The surface this binder covers is a groove between helices, greasy along its floor and acidic around its rim, continuing onto a neighbouring loop. It belongs to an acyl carrier protein from *Micromonospora*, a small helical protein that carries growing acyl chains during biosynthesis. The binder is a nanobody, which reaches the target through three loops, CDR1, CDR2 and CDR3. Every structure and every outcome below is computed, not measured, so whether any of these designs really binds is unknown.

Target sequence: MELAETLREAVAMLVMTEPEEIGLDTSFAELGVDSLGRLELIALVEQHLGRILPENQTPELDTINEVVKFAESLAAA

Starting nanobody, the first template: QVQLQESGGGLVQPGGSLRLSCAASGDTSNIRVMGWYRQAPGHQRELVAVKFLFMLPRYTESVKGRFTISRDNARKMVYLQMNSLKPEDTAVYYCNARQRRGKGRAAEDYDYWGQGTQVTVSS

Modelled complex:
Amino acid sequence: MELAETLREAVAMLVMTEPEEIGLDTSFAELGVDSLGRLELIALVEQHLGRILPENQTPELDTINEVVKFAESLAAA
Amino acid sequence: QVQLQESGGGLVQPGGSLRLSCAASGDTSNIRVMGWYRQAPGHQRELVAVKFLFMLPRYTESVKGRFTISRDNARKMVYLQMNSLKPEDTAVYYCNARQRRGKGRAAEDYDYWGQGTQVTVSS
Repeated sequence: MELAETLREAVAMLVMTEPEEIGLDTSFAELGVDSLGRLELIALVEQHLGRILPENQTPELDTINEVVKFAESLAAA
Repeated sequence: QVQLQESGGGLVQPGGSLRLSCAASGDTSNIRVMGWYRQAPGHQRELVAVKFLFMLPRYTESVKGRFTISRDNARKMVYLQMNSLKPEDTAVYYCNARQRRGKGRAAEDYDYWGQGTQVTVSS
């Protein structure tokens, strides 16, 4: 449903914990999301937007909320 | 700790189709990647296709457009639909699963392999 919840559940799967323990403003490094995990999250954003994101043009995004704000900015464009 | 069992191999004519299945059992938590590799006599094992949790699958060039990997995460299954088979596809096909164990920066990936299933494409 909401992208933030989708990403929270995905991060929980990636780092082997419960979604309730995933802070939306906690850094990915602190959550334990590695480079493969970040690529998986970008894939979910691409699915949400219905478009491919160039990997070398994705801004540095460090939290779920930052990813959501980035996705919302692209949807509005 | 993860056990993989392939099925669906066999003998088929050029142009035919086969669907391979691989079931994961045991401690199947946090399987990050599942995939198919193949090994022909006299050759090294090579990647055929991989499926991630969320990312689009990747394929070796020689099978693009002909093979489709899919994954049922709830049932811990991975499938390989092989269409337009060629004699060059003859090989033993192995299922692979990569499981992440541990947390944070101490986490490591472990690979598990099935026993393989023979695919023979012969006129």

Numbering runs sequentially along each chain. In the starting model, the nanobody's CDR2 does much of the work. Phe54 sits among the target's Ala10, Met13, Glu40 and Leu44, while Met55 lies against Leu39, Glu40 and Ala43. Phe52 and Arg32 (CDR1) meet the target's Leu36, and Asn30 rests on Met16. Arg32 and Arg100 (CDR3) also form salt bridges with the target's Asp34.

## Mutant 1: Leu53→Thr

Can a small, polar threonine replace the greasy leucine at CDR2 position 53?

Result: This mutant ranks far lower than the template, which stays unchanged. Leu53 gives the target's Glu40 a hydrogen bond through its backbone, and the model does not settle what Thr53 does instead. Since the side chain makes no listed contact, the contacts don't explain so large a drop.

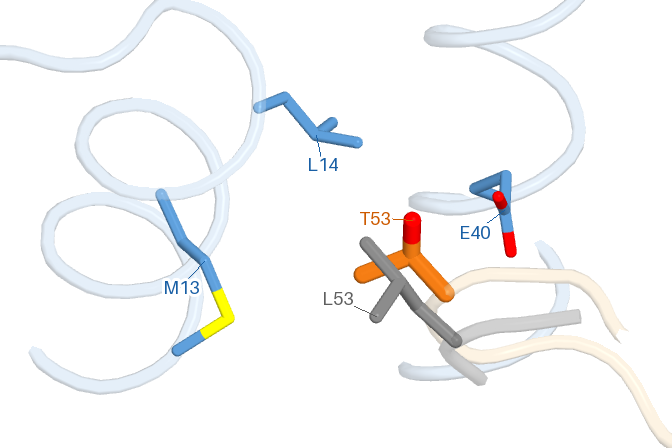
Leu53→Thr, with the old side chain in gray, the new one in orange and the target's Met13, Leu14 and Glu40 in blue. Here and below, any dashes link polar atoms that lie close in one sampled model; the text goes by what most predictions agree on, which may be fewer bonds.

## Mutant 2: Phe54→Ile

Will isoleucine, greasy but not aromatic, do the job of Phe54 in CDR2?

Result: Predicted affinity is much lower, and the template stands. Phe54 packs against the target's Ala10, Met13, Glu40 and Leu44, and its backbone hydrogen-bonds to Glu40 and Gln47. No reliable contacts emerge for Ile54. The likely loss is the broad aromatic ring, which a branched aliphatic chain cannot reproduce.

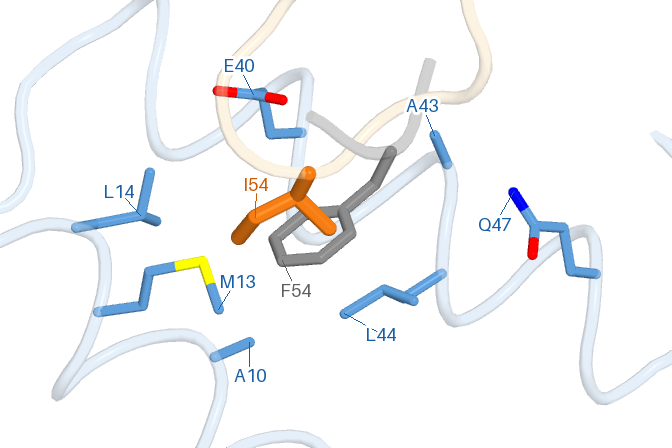
Phe54→Ile beside the target's Ala10, Met13, Leu14, Glu40, Ala43, Leu44 and Gln47.

## Mutant 3: Leu53→Pro

What happens when position 53 receives proline, the most rigid residue?

Result: The substitution is predicted to impair binding, so the template is kept. The contact at stake is again the backbone hydrogen bond to the target's Glu40, and the model leaves Pro53's own contacts unresolved. Proline's stiff backbone may suit that bond poorly, though this is only an inference.

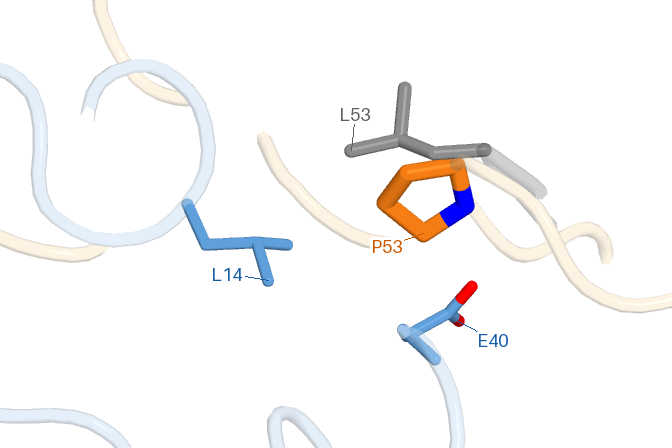
Leu53→Pro beside the target's Leu14 and Glu40.

## Mutant 4: Phe52→His + Leu53→Tyr

Can CDR2 take two neighbouring substitutions, a histidine for Phe52 and a tyrosine for Leu53?

Result: The pair ranks worse than the template, which carries on as before. Phe52 packs against the target's Leu36, and Leu53 holds Glu40 through its backbone; neither replacement has a dependable modelled contact. Swapping Phe52 for the more polar histidine may weaken the greasy contact, but the pair cannot show which substitution does the harm.

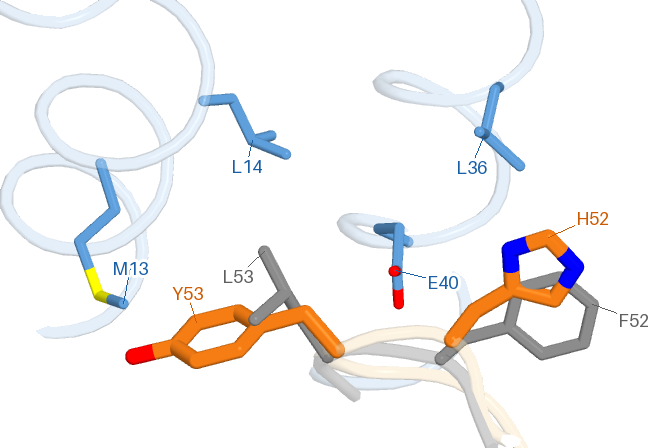
Phe52→His and Leu53→Tyr, laid onto the earlier design's pose, near the target's Met13, Leu14, Leu36 and Glu40.

## Mutant 5: Arg32→His

Is histidine basic enough to stand in for Arg32 in CDR1?

Result: The modelled interaction gets weaker, and Arg32 stays in the template. Arg32 pairs its positive charge with the target's Asp34 and also lies against Leu36, whereas the contacts of His32 remain uncertain. Histidine is shorter and mostly uncharged at neutral pH, so a weakened charge pairing is a reasonable inference.

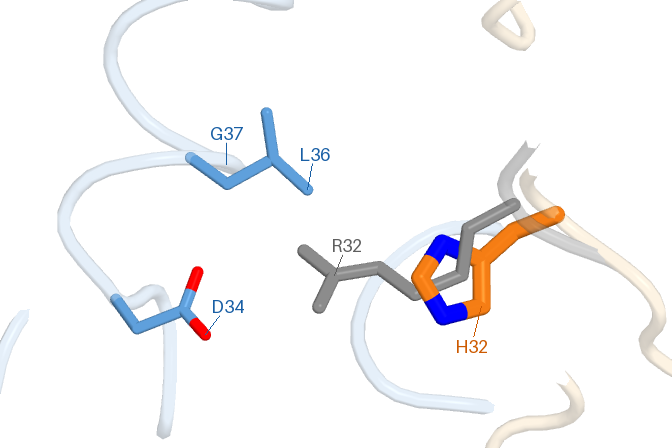
Arg32→His beside the target's Asp34, Leu36 and Gly37.

## Mutant 6: Leu53→Arg

With the target's acidic Glu40 close by, does a positive charge at position 53 help?

Result: No; this mutant ranks far worse, and the template is untouched. Leu53 offers its backbone to Glu40, and the model gives no trustworthy picture of Arg53. An opposite charge nearby is evidently not enough in the prediction, perhaps because the long, charged side chain fits poorly beside greasy neighbours.

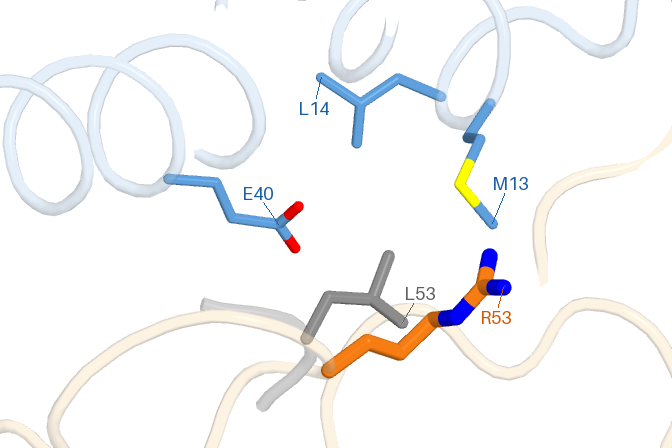
Leu53→Arg near the target's Met13, Leu14 and Glu40.

## Mutant 7: Leu53→Thr + Lys103→Arg

Does threonine at 53 fare differently when Lys103, in CDR3, becomes arginine?

Result: Predicted affinity falls steeply, and the template remains. Leu53's backbone bond to the target's Glu40 is no longer confidently placed. Lys103 only grazes Val15, Met16 and Thr17 in the template, and Arg103 shows nothing firmer. Arginine keeps the positive charge, so the outcome resembles that of Leu53→Thr alone.

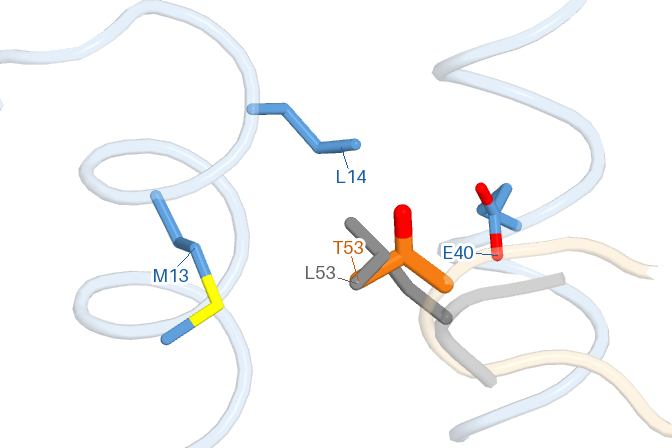
Leu53→Thr, from the double mutant, near the target's Met13, Leu14 and Glu40.

## Mutant 8: Arg32→Met

Can methionine, long and greasy but uncharged, replace Arg32?

Result: This mutant ranks lower, so the template keeps its arginine. Arg32 has two roles, a salt bridge with the target's Asp34 and packing on Leu36. Methionine could in principle serve the second but not the first, and its modelled position is unsure. The missing charge is the likeliest cause.

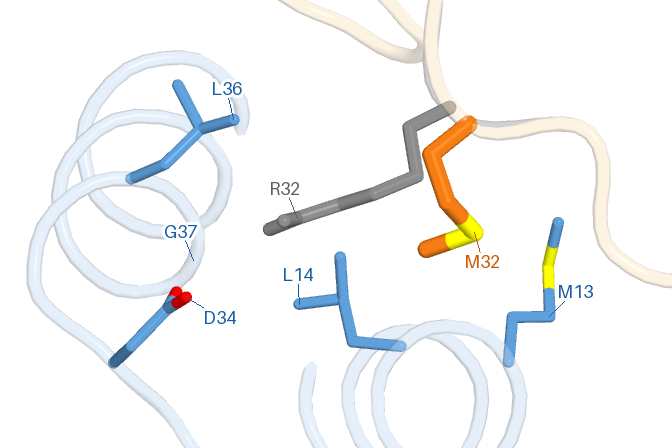
Arg32→Met beside the target's Met13, Leu14, Asp34, Leu36 and Gly37.

## Mutant 9: Phe54→Leu

Leucine is greasy and fairly large: is it a close enough match for Phe54?

Result: The substitution is predicted to impair binding severely, and the template holds. Phe54's packing on Ala10, Met13, Glu40 and Leu44 of the target has no confident counterpart with Leu54. Greasiness alone seems insufficient, which again points to the aromatic ring.

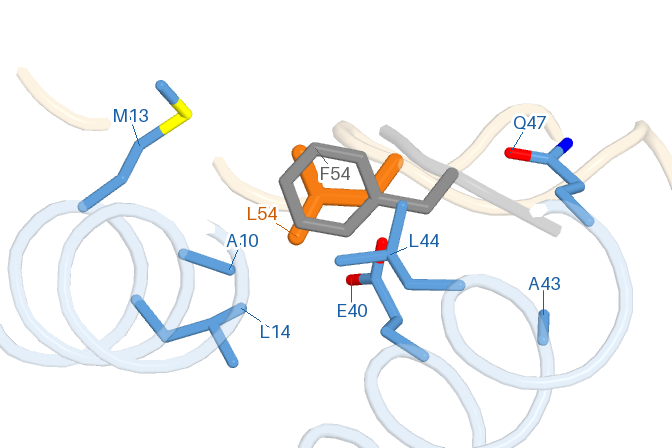
Phe54→Leu among the target's Ala10, Met13, Leu14, Glu40, Ala43, Leu44 and Gln47.

## Mutant 10: Phe54→Ile + Lys103→Tyr

Could an aromatic residue at CDR3 position 103 make up for losing the one at 54?

Result: The pair ranks much worse, leaving the template as it is. Ile54 gives up the ring that packs against the target's helices, and Tyr103, replacing a lysine that merely skims Val15, Met16 and Thr17, has no clear contacts. The loss at 54 may dominate, but Lys103→Tyr is not tested alone.

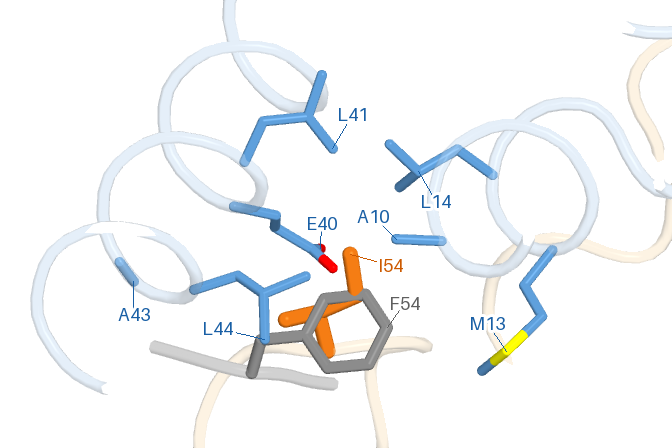
Phe54→Ile, from the double mutant, near the target's Ala10, Met13, Leu14, Glu40, Leu41, Ala43 and Leu44.

## Mutant 11: Phe54→Val + Met55→Tyr

Can the aromatic ring move one place along CDR2, with valine at 54 and tyrosine at 55?

Result: The modelled interaction gets far weaker, and the template survives. Two neighbouring contacts change together: Phe54's packing, and Met55's fit against the target's Leu39, Glu40 and Ala43. Neither new residue is placed reliably. Valine is much smaller than phenylalanine, but the blame cannot be divided from this pair.

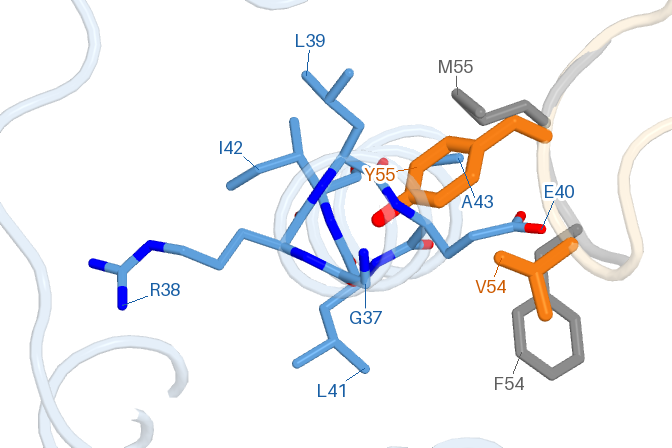
Phe54→Val and Met55→Tyr, laid onto the earlier design's pose, near the target's Gly37, Arg38, Leu39, Glu40, Leu41, Ile42 and Ala43.

## Mutant 12: Leu53→Thr + Ala107→Gly

What if threonine at 53 is paired with glycine at CDR3 position 107?

Result: This mutant ranks better and becomes the new template. Thr53 keeps the backbone hydrogen bond to the target's Glu40. Neither Ala107 nor Gly107 has a lasting target contact, yet Gly104 nearby gains a backbone-to-backbone hydrogen bond with Val15. Glycine's flexibility may help CDR3 settle, but Ala107→Gly is never tried alone.

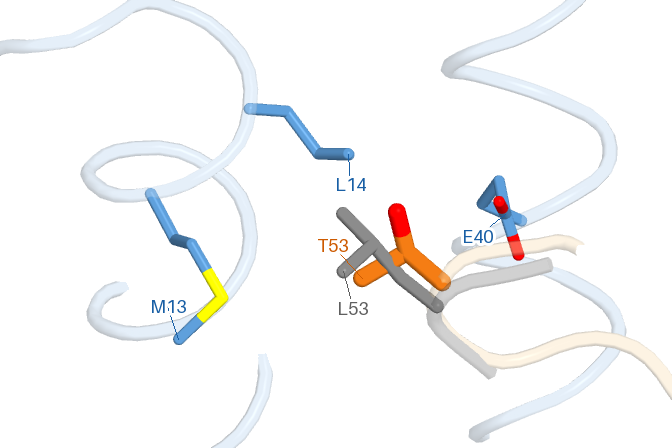
Leu53→Thr, from the double mutant, near the target's Met13, Leu14 and Glu40.

## Mutant 13: Lys103→Arg

In the new template, Lys103 packs on the target's Met16. Does arginine do more?

Result: Predicted affinity is essentially unchanged, so the template keeps lysine. Arg103 gains a hydrogen bond to Met16's backbone, contacts with Thr17 and a salt bridge with Glu21. Those additions look favourable, yet the ranking doesn't reflect them; exposed charge pairs often pay back their gain in lost water contacts.

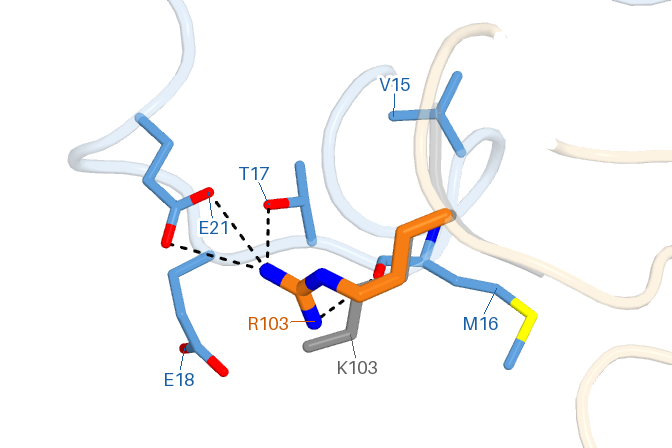
Lys103→Arg beside the target's Val15, Met16, Thr17, Glu18 and Glu21.

## Mutant 14: Arg98→Ile

Does it matter if Arg98, near the start of CDR3, becomes greasy isoleucine?

Result: The substitution is predicted to improve binding, and the template now carries Ile98 alongside Thr53 and Gly107. Neither Arg98 nor Ile98 holds a steady contact with the target, so the contacts don't explain the gain. An effect within the nanobody itself is possible but not shown.

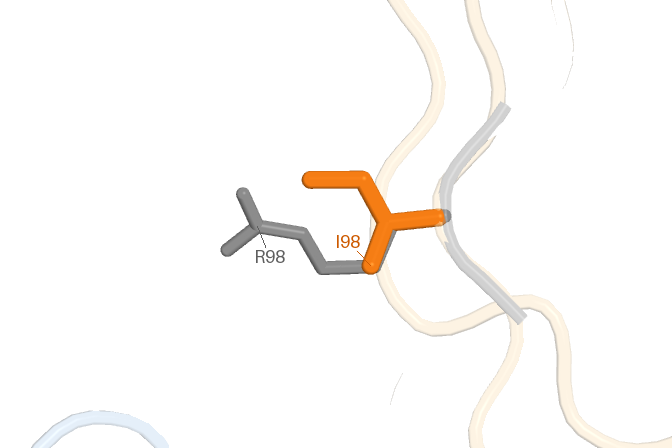
Arg98→Ile, with no target residue close enough to be drawn.

## Mutant 15: Arg32→Tyr

Can tyrosine, aromatic and able to hydrogen-bond, take over from Arg32?

Result: This mutant ranks far lower, and the template retains Arg32. The salt bridge with the target's Asp34 and the packing on Leu36 have no confident replacement. Tyrosine brings a ring but no positive charge, which fits the idea that charge matters here.

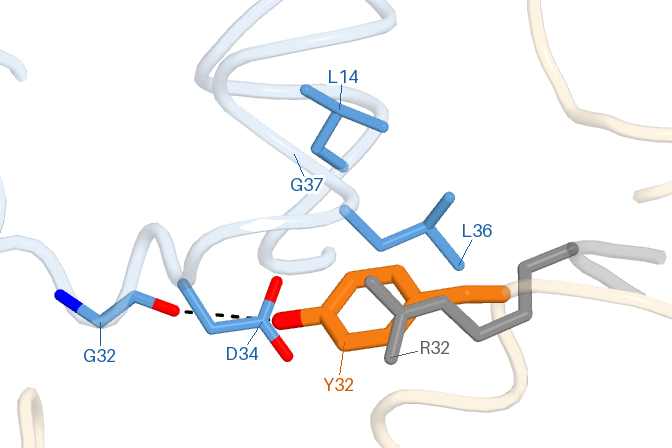
Arg32→Tyr beside the target's Leu14, Gly32, Asp34, Leu36 and Gly37.

## Mutant 16: Phe54→Val

Does the improved template tolerate valine at 54, with no other substitution?

Result: It does not; predicted affinity is far lower, and the template stands. Phe54 now also touches the target's Leu14, besides Ala10, Met13, Glu40 and Leu44. Val54 has no dependable pose, and it is probably too small to fill the same space.

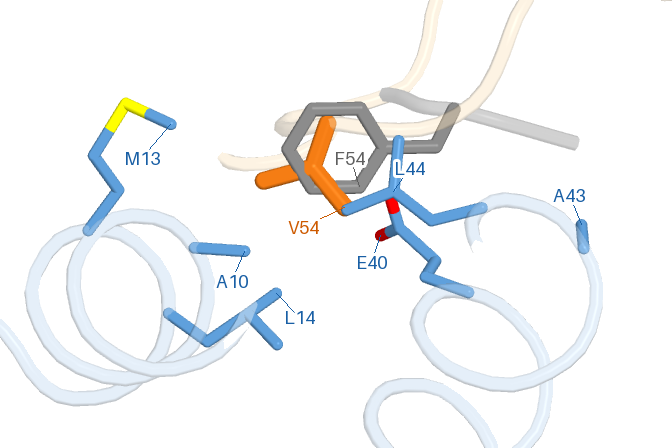
Phe54→Val among the target's Ala10, Met13, Leu14, Glu40, Ala43 and Leu44.

## What this target wants

The overall best is the template left standing: the starting nanobody with Leu53→Thr, Ala107→Gly and Arg98→Ile. It ranks far better than the start, though its modelled interface is only moderately confident.

Best design: QVQLQESGGGLVQPGGSLRLSCAASGDTSNIRVMGWYRQAPGHQRELVAVKFTFMLPRYTESVKGRFTISRDNARKMVYLQMNSLKPEDTAVYYCNAIQRRGKGRAGEDYDYWGQGTQVTVSS

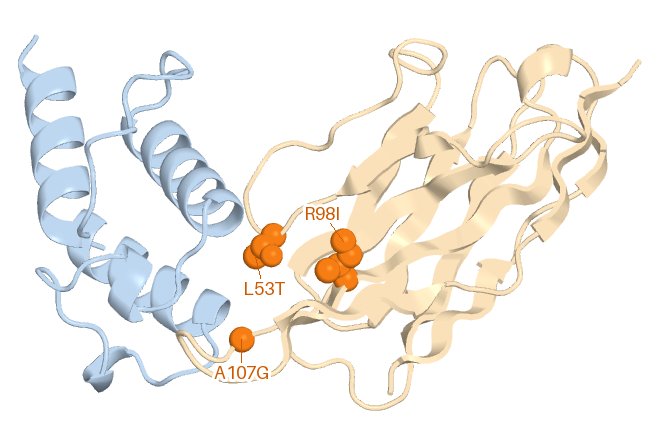
The whole complex, target pale blue and binder pale orange, with the side chains that differ from the start as orange spheres.

The predictions favor a phenylalanine at nanobody position 54, set among the target's helices; isoleucine, leucine and valine all fall far short. At 32 they favor arginine, facing Asp34 and Leu36 of the target, over histidine, methionine or tyrosine. Phe52 and Met55 look useful for greasy packing, but each is tested only alongside another substitution.

Position 53 meets Glu40 through its backbone, and its side chain still matters: threonine, proline and arginine alone all rank lower, while threonine succeeds together with Gly107. At 103, lysine and arginine are about equal. Gains can also come from positions without target contacts, such as 98.

What to avoid is trimming the ring at 54, removing the positive charge at 32, or trusting a new salt bridge to raise the ranking by itself. Negative charge near the target's Asp34 also deserves caution: the nanobody's Asp109 sits close to it in the best model, a possible weak spot that remains untested.